The target is an Rrf2 family transcriptional regulator.

Target sequence: MKKITVLSNACQYAIRSILYLGMCSDEEHKIGVKIISEELEVPQPFLAKLLQKLNKSNLVTSTKGPYGGFYLSDENKEKTVWDVLLEIDGSEKFNQCFLGLSKCGDENPCPIHFTVIAFKQKLFKDFKEKTIAEFVVEIQLKGRYISLKSFEILN

Starting binder sequence: SDYIEQFRRMREYFDDEEARRLVSRILAALEAIEENGGDDSEESQEFLEEMEKILAFFNLFYPDDQ

Co-folded model of the target and the binder:
Amino acid sequence: MKKITVLSNACQYAIRSILYLGMCSDEEHKIGVKIISEELEVPQPFLAKLLQKLNKSNLVTSTKGPYGGFYLSDENKEKTVWDVLLEIDGSEKFNQCFLGLSKCGDENPCPIHFTVIAFKQKLFKDFKEKTIAEFVVEIQLKGRYISLKSFEILN
Amino acid sequence: SDYIEQFRRMREYFDDEEARRLVSRILAALEAIEENGGDDSEESQEFLEEMEKILAFFNLFYPDDQ
């Protein structure tokens, strides 16, 4: 059985963390790394480093001190899932792994080849253009949890 | 098959007619593979790998409802 992973574990956890915070946090309701770790089943030391990186890039906001935590400001919510991906993985790996097609599609395109490319571009456009705020609203309308179905990372 | 069910659910997610039409073409290809007794060719296996990538990406944000 062959496992194929489009995004790194770090990127998947970053997206899950940001969407969780978008649903559950604000300036008045900050969330500590321990709670995020428990809700998303992500190891706390890994998550702490990830959140620090995201904070440095203005993708989340942190407050220091014993009552500190993480939340999404209005500015953070104007970012996109694409911005998170660019910060964690960069675009090069994603373009090769997701947007690239198999050898069959490149040299002797079968009838479905262009359909698959067009659909991937359509699906991908949503993630490039929707803000975090818009995604949170959409998730709340469709459901209230985020899960990952992941394949092994090609590193 | 599992791919067919997942792509049918994905199609219902989209309001956009172009996206729905593209998924319908993908479904037709998946159904043709199933009707021929599964995945024998290199071309079919490569297509199914692309379907796995699409599903993995979509399910990251839009998990299955029960």

All structures and effects on binding described here are computed predictions, not laboratory measurements.

## Round 1: Positions 56 and 61

With Ala56→His/Phe61→Leu, both in helix 3, the binder is predicted to bind better and becomes the reference. Ala56 has no stable partner, whereas histidine hydrogen-bonds to the target's Gln12 and rests against Phe151. Leucine keeps the phenylalanine's contacts with target Val81, Phe127 and Phe135 but gives up Ile15 and Leu19. The gain may reflect the added reach at 56, an easier hydrophobic fit at 61, or both.

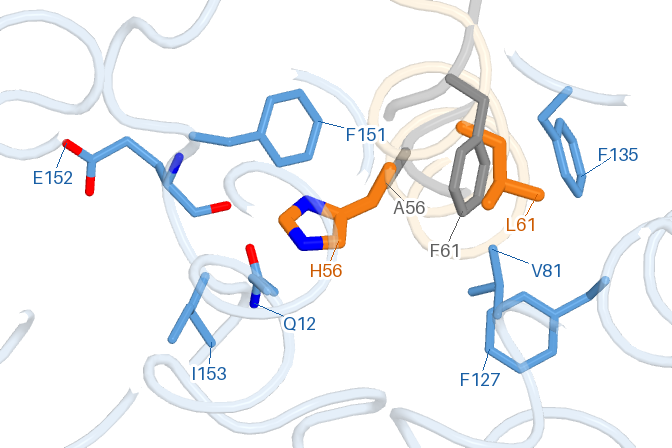
Ala56→His/Phe61→Leu near target Gln12, Val81, Phe127, Phe135 and Phe151, with old side chains gray, new ones orange and target residues blue. The close-ups each come from a single predicted structure, whose polar contacts are dashed; the text counts only contacts that most of the models share.

## Round 2: Positions 49 and 50

Glu49→Leu/Glu50→Thr is expected to hurt binding, so the reference stands. Leucine gains a contact with the target's Ile4, but the short, neutral threonine cannot keep Glu50's salt bridge to target Lys120. The binder's His56 also loses its hydrogen bond. These polar losses plausibly outweigh the new hydrophobic contact.

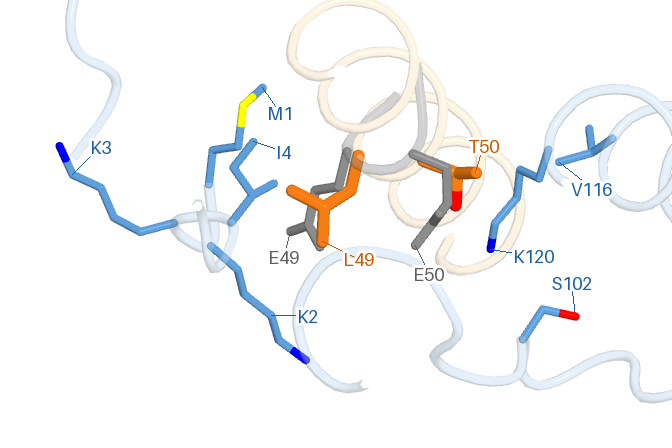
Glu49→Leu/Glu50→Thr with target Met1, Ile4, Val116 and Lys120.

## Round 3: Positions 13 and 26

Computed binding goes up with Tyr13→Phe/Ile26→Met, and both changes are carried forward. At position 13 in helix 1, phenylalanine preserves the contacts with target Glu138, Lys142 and Arg144 and the backbone hydrogen bond to Lys142, so the hydroxyl appears dispensable. In helix 2, the longer, flexible methionine reaches target Val116 as well as Phe119. Fuller coverage of this hydrophobic surface may help, although neither change is tested alone.

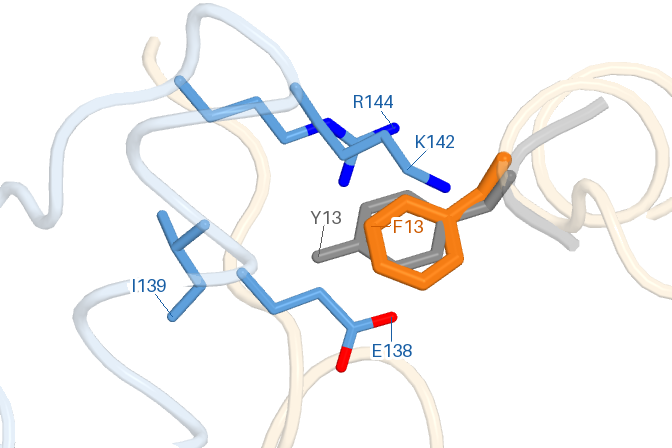
Tyr13→Phe beside target Glu138, Ile139, Lys142 and Arg144.

## Round 4: Positions 14 and 22

Phe14→Tyr/Leu22→Ile leaves predicted affinity about the same and is not retained. Tyrosine, in the loop after helix 1, stays against the target's Phe119 and adds Lys122. Isoleucine, which branches closer to the backbone than leucine, keeps Phe119 but loses target Thr115 and Ala118. The effects may cancel, or both may be small.

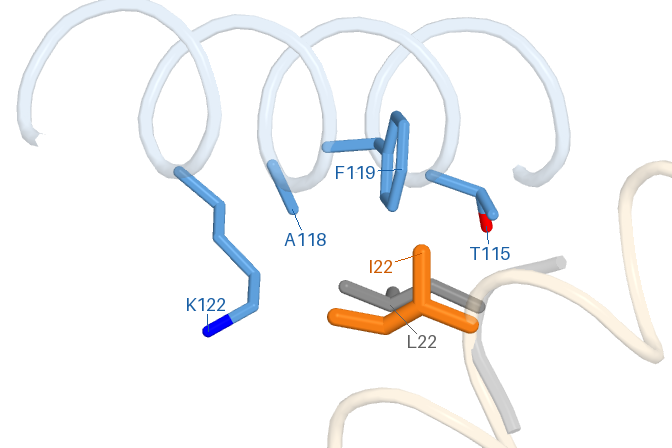
Leu22→Ile facing target Thr115, Ala118, Phe119 and Lys122.

## Round 5: Positions 25 and 61

Arg25→Gln/Leu61→Trp is predicted to destabilize the complex greatly, and the reference is kept. Glutamine remains against the target's Thr115 and adds a hydrogen bond to it. Tryptophan retains target Phe127 and Phe135 but trades Val81 for Asp126, while the binder's Tyr62 loses its hydrogen bond to that aspartate. The likelier culprit is the bulky indole, which may sit poorly in the pocket and disturb its neighbour.

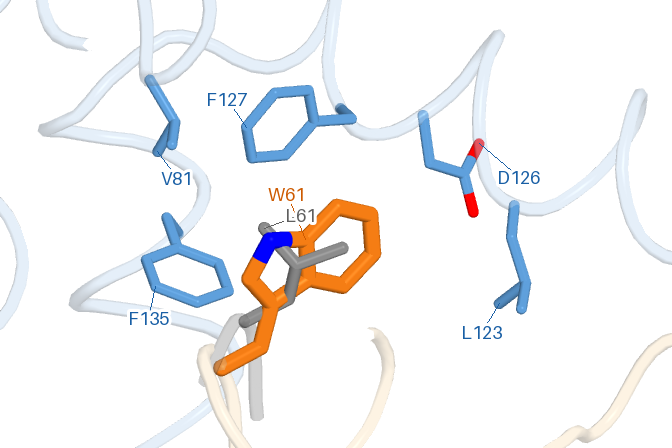
Leu61→Trp among target Val81, Leu123, Asp126, Phe127 and Phe135.

## Round 6: Position 57

Predicted affinity increases with Phe57→Met alone, making this design the reference. Methionine, in helix 3, keeps the contacts with the target's Phe94, Phe98 and Phe127 and lets go of Val6 and Leu7. Because nothing is gained, the contacts alone do not explain the improvement. One possibility is that a flexible, sulfur-containing chain settles among aromatic rings more easily than another rigid ring does.

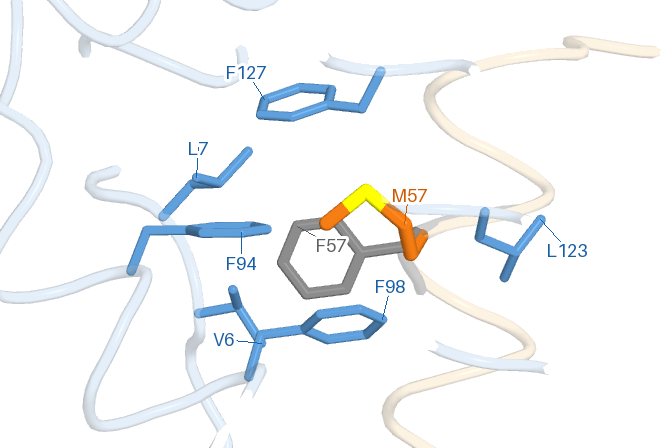
Phe57→Met with target Val6, Leu7, Phe94, Phe98 and Phe127.

## Round 7: Position 46

Computed binding holds steady with Glu46→Leu, which is not adopted. The glutamate only grazes the target's Lys103 and Cys104, and leucine likewise just brushes Lys103. At this edge of helix 3, there seems to be neither a useful charge pair to lose nor a hydrophobic pocket to fill.

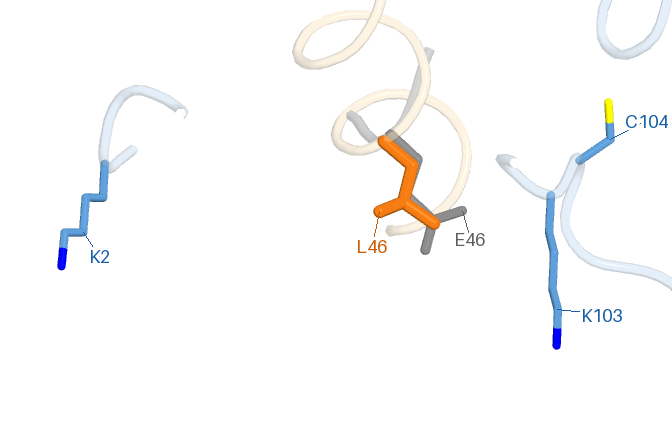
Glu46→Leu near target Lys2, Lys103 and Cys104.

## Round 8: Positions 13 and 58

The design carrying Phe13→Met/Phe58→Ile is predicted to bind worse and is set aside. Isoleucine makes firmer contact with the target's Leu123 than Phe58 does. Methionine, however, keeps none of Phe13's contacts with target Glu138, Lys142 and Arg144, and the binder's Tyr62 loses hydrogen bonds to Asp126 and Arg144. A flat ring may support these long, charged side chains better than a mobile chain can.

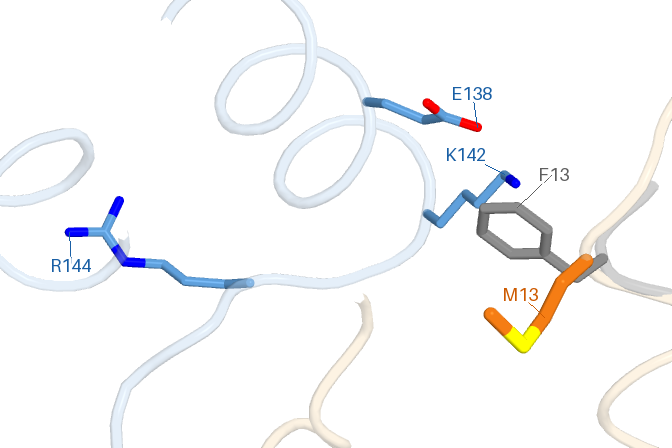
Phe13→Met beside target Glu138, Lys142 and Arg144.

## Round 9: Positions 23 and 50

Val23→Ile/Glu50→Ser is expected to hurt binding severely, and the reference remains. The binder can no longer be placed reliably, so its new contacts are unknown. In the reference, Val23 lies against the target's Phe119, while Glu50 touches Val116 and pairs with Lys120. Serine cannot form that salt bridge, and the larger isoleucine might crowd Phe119, but both explanations are tentative.

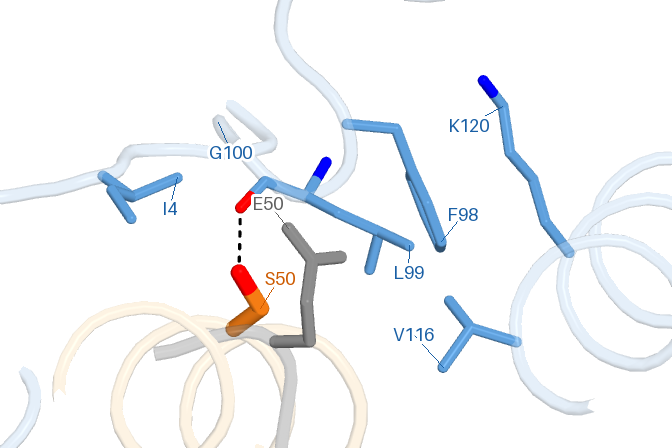
Glu50→Ser with target Phe98, Val116 and Lys120.

## Round 10: Positions 13 and 51

Computed binding goes down sharply with Phe13→Met/Met51→Gln, and neither change is kept. Methionine at 13 only skims the target's Lys142 and Arg144, and the binder's Tyr62 again loses its bonds to Asp126 and Arg144. Glutamine largely gives up Met51's contact with target Val116. The drop exceeds that of round 8, perhaps because a polar amide is a poor partner for this hydrophobic surface.

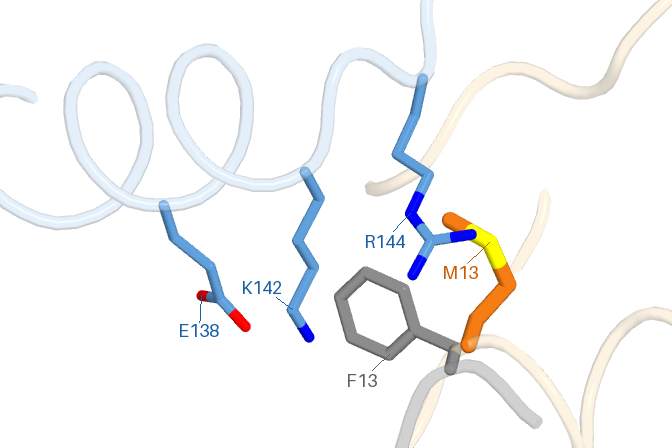
Phe13→Met near target Glu138, Lys142 and Arg144.

## Round 11: Positions 62 and 63

Tyr62→Arg/Pro63→Ser, in the loop after helix 3, is predicted to bind far worse and is discarded. Tyr62 hydrogen-bonds to the target's Asp126 and Lys130, leans on Phe135 and bonds through its backbone to Arg144; arginine merely brushes Tyr145 and Ile146. Pro63 nestles among target Arg16, Leu19, Ile139 and Ile146, whereas serine meets only Tyr145. The whole binder shifts, suggesting that this loop anchors it.

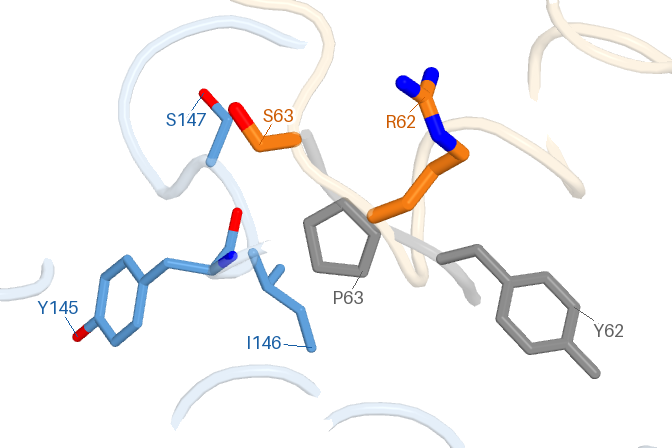
Tyr62→Arg/Pro63→Ser by target Tyr145, Ile146 and Ser147, with the old binder overlaid on the new pose.

## Round 12: Positions 61 and 62

Predicted affinity decreases steeply with Leu61→Ile/Tyr62→Gly, leaving the reference in place. Isoleucine stays in the hydrophobic pocket, exchanging the target's Val81 for Leu19. Glycine loses all of the tyrosine's hydrogen bonds and its contact with target Phe135, and may also loosen the loop. Together with round 11, this points to Tyr62 as important, although neither round isolates it.

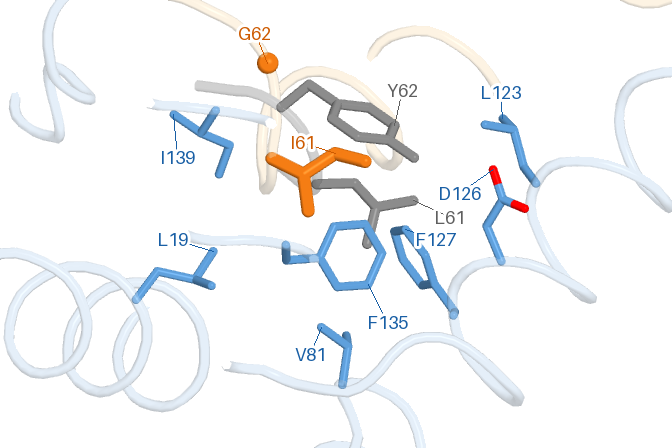
Leu61→Ile/Tyr62→Gly among target Leu19, Val81, Asp126, Phe127 and Phe135.

## Round 13: Positions 46 and 49

Glu46→Arg/Glu49→Asp makes no appreciable difference to computed binding and is not carried forward. The glutamates have only glancing contacts, Glu46 with the target's Lys103 and Cys104 and Glu49 with Lys2, and neither replacement finds a lasting partner. Nearness to a lysine apparently counts for little without a salt bridge.

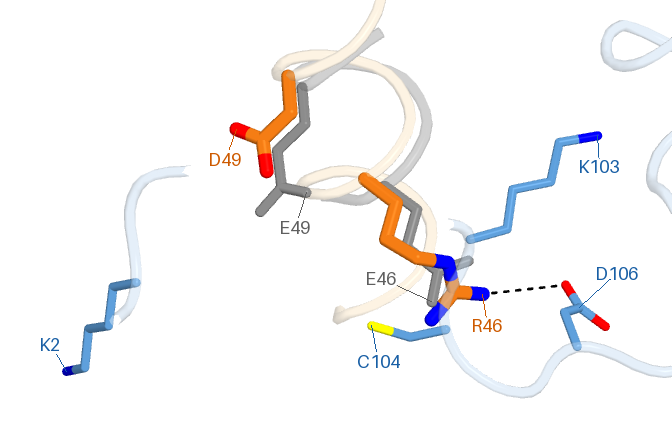
Glu46→Arg/Glu49→Asp near target Lys2, Lys103, Cys104 and Asp106.

## Round 14: Positions 19 and 63

Ala19→Ser/Pro63→Ala is predicted to destabilize the complex, so the reference is unchanged. In helix 2, serine replaces alanine's nonpolar contact with the target's Lys122 with a hydrogen bond. Alanine at 63 loses target Leu19 and Ile139 and retains only faint contact with Arg16 and Ile146. An exposed hydrogen bond competes with water and probably cannot repay that loss.

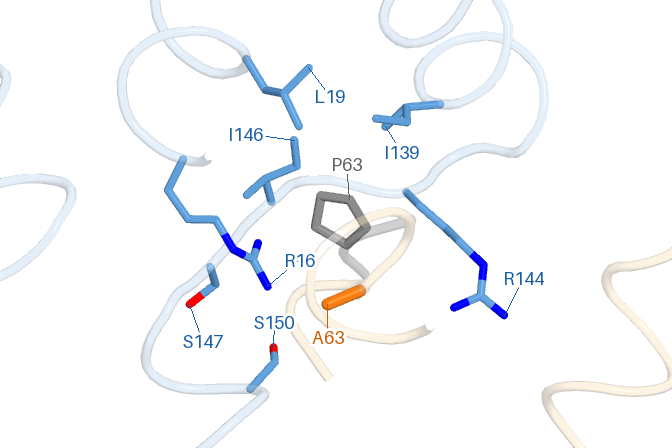
Pro63→Ala with target Arg16, Leu19, Ile139 and Ile146.

## Round 15: Positions 15 and 50

With Asp15→Trp/Glu50→Tyr, computed binding goes down, and the pair is dropped. Tryptophan lies against the target's Leu141 and Lys142, and tyrosine keeps contact with Val116. Each replacement, however, removes a salt bridge: Asp15 with target Lys142 and Glu50 with Lys120. The binder's Phe47 also loses Val116. Aromatic bulk seems an inadequate substitute for these charge pairs.

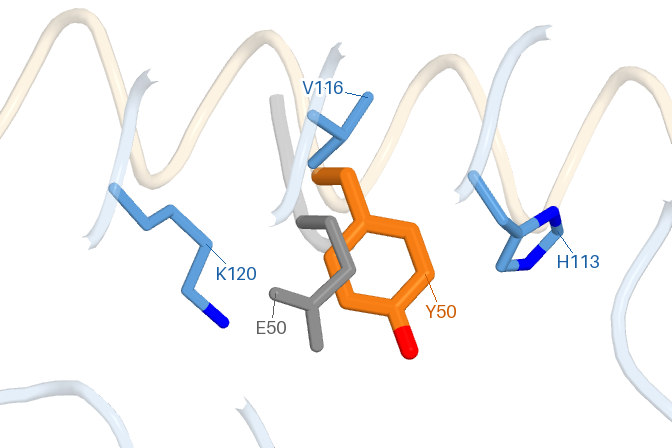
Glu50→Tyr beside target His113, Val116 and Lys120.

## Round 16: Position 46

Glu46→Arg alone is expected neither to help nor to hurt, and the reference keeps its glutamate. Faint contact with the target's Lys103 and Cys104 gives way to equally faint contact with Gly105. Acidic, hydrophobic and basic residues thus perform alike here, as expected for a peripheral position.

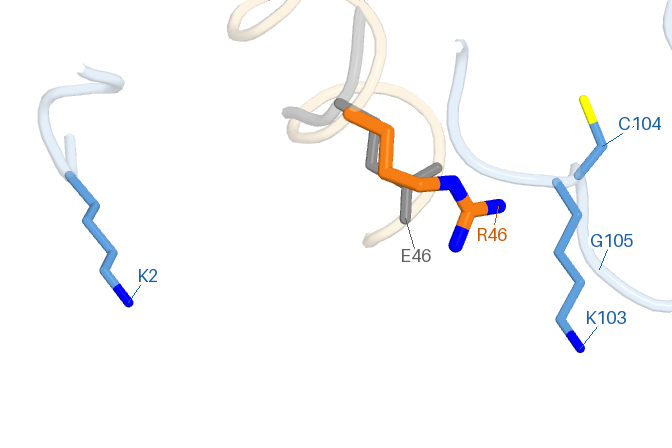
Glu46→Arg near target Lys103, Cys104 and Gly105.

## Round 17: Position 63

Predicted affinity decreases with Pro63→Ala alone, and the proline is retained. Alanine again loses the target's Leu19 and Ile139 and only grazes Arg16 and Ile146, while the binder's Tyr62 loses its backbone hydrogen bond to Arg144. This change could therefore account for the result of round 14. Proline's ring probably both fills the site and holds the loop in shape.

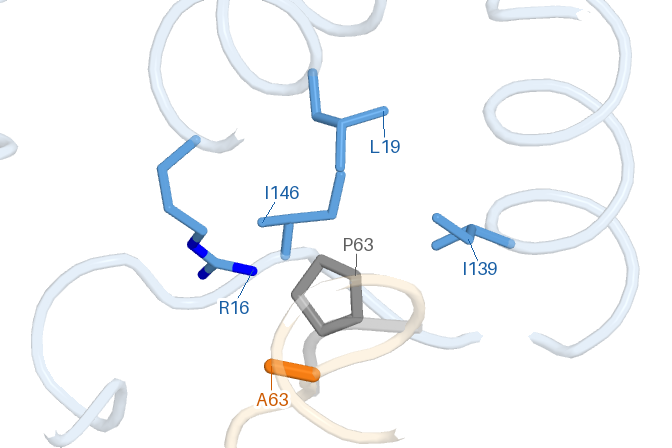
Pro63→Ala among target Arg16, Leu19, Ile139 and Ile146.

## The final design

The best design is the reference from round 6, carrying Tyr13→Phe/Ile26→Met/Ala56→His/Phe57→Met/Phe61→Leu. It is predicted to bind far better than the starting design, with a confidently modelled interface.

Final sequence: SDYIEQFRRMREFFDDEEARRLVSRMLAALEAIEENGGDDSEESQEFLEEMEKILHMFNLLYPDDQ

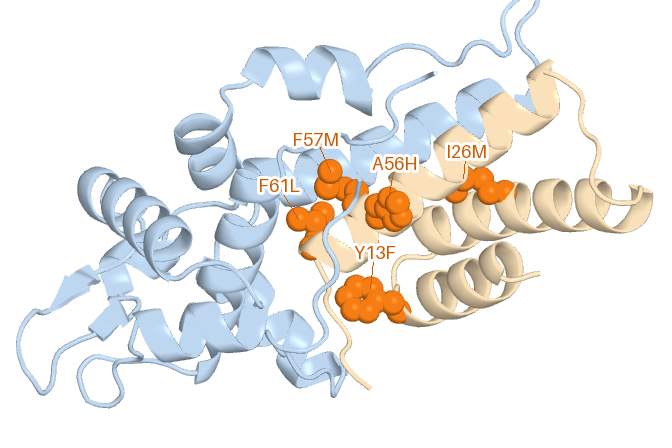
The final complex, with the target pale blue, the binder pale orange and side chains that differ from the start as orange spheres.

The predictions favor a hydrophobic core of moderately sized side chains. Binder Met57 sits among the target's Phe94, Phe98 and Phe127, and Leu61 against Val81, Phe127 and Phe135. Binder Leu22, Val23, Met26, Phe47, Met51 and Ile54 cover the target helix bearing Val116 and Phe119. Of the retained changes, only methionine at 57 is supported on its own; His56 arrives in a pair and ends up against target Leu154, without its initial hydrogen bond.

Around this core, the predictions favor an aromatic ring at binder position 13, tyrosine at 62, proline at 63, and acidic residues at 15 and 50 to pair with target Lys142 and Lys120. Position 46 tolerates varied chemistry. On the evidence mostly of paired changes, they argue against tryptophan at 61, methionine at 13, a polar residue at 51, losing the salt bridges, and removing the rings at 62 and 63.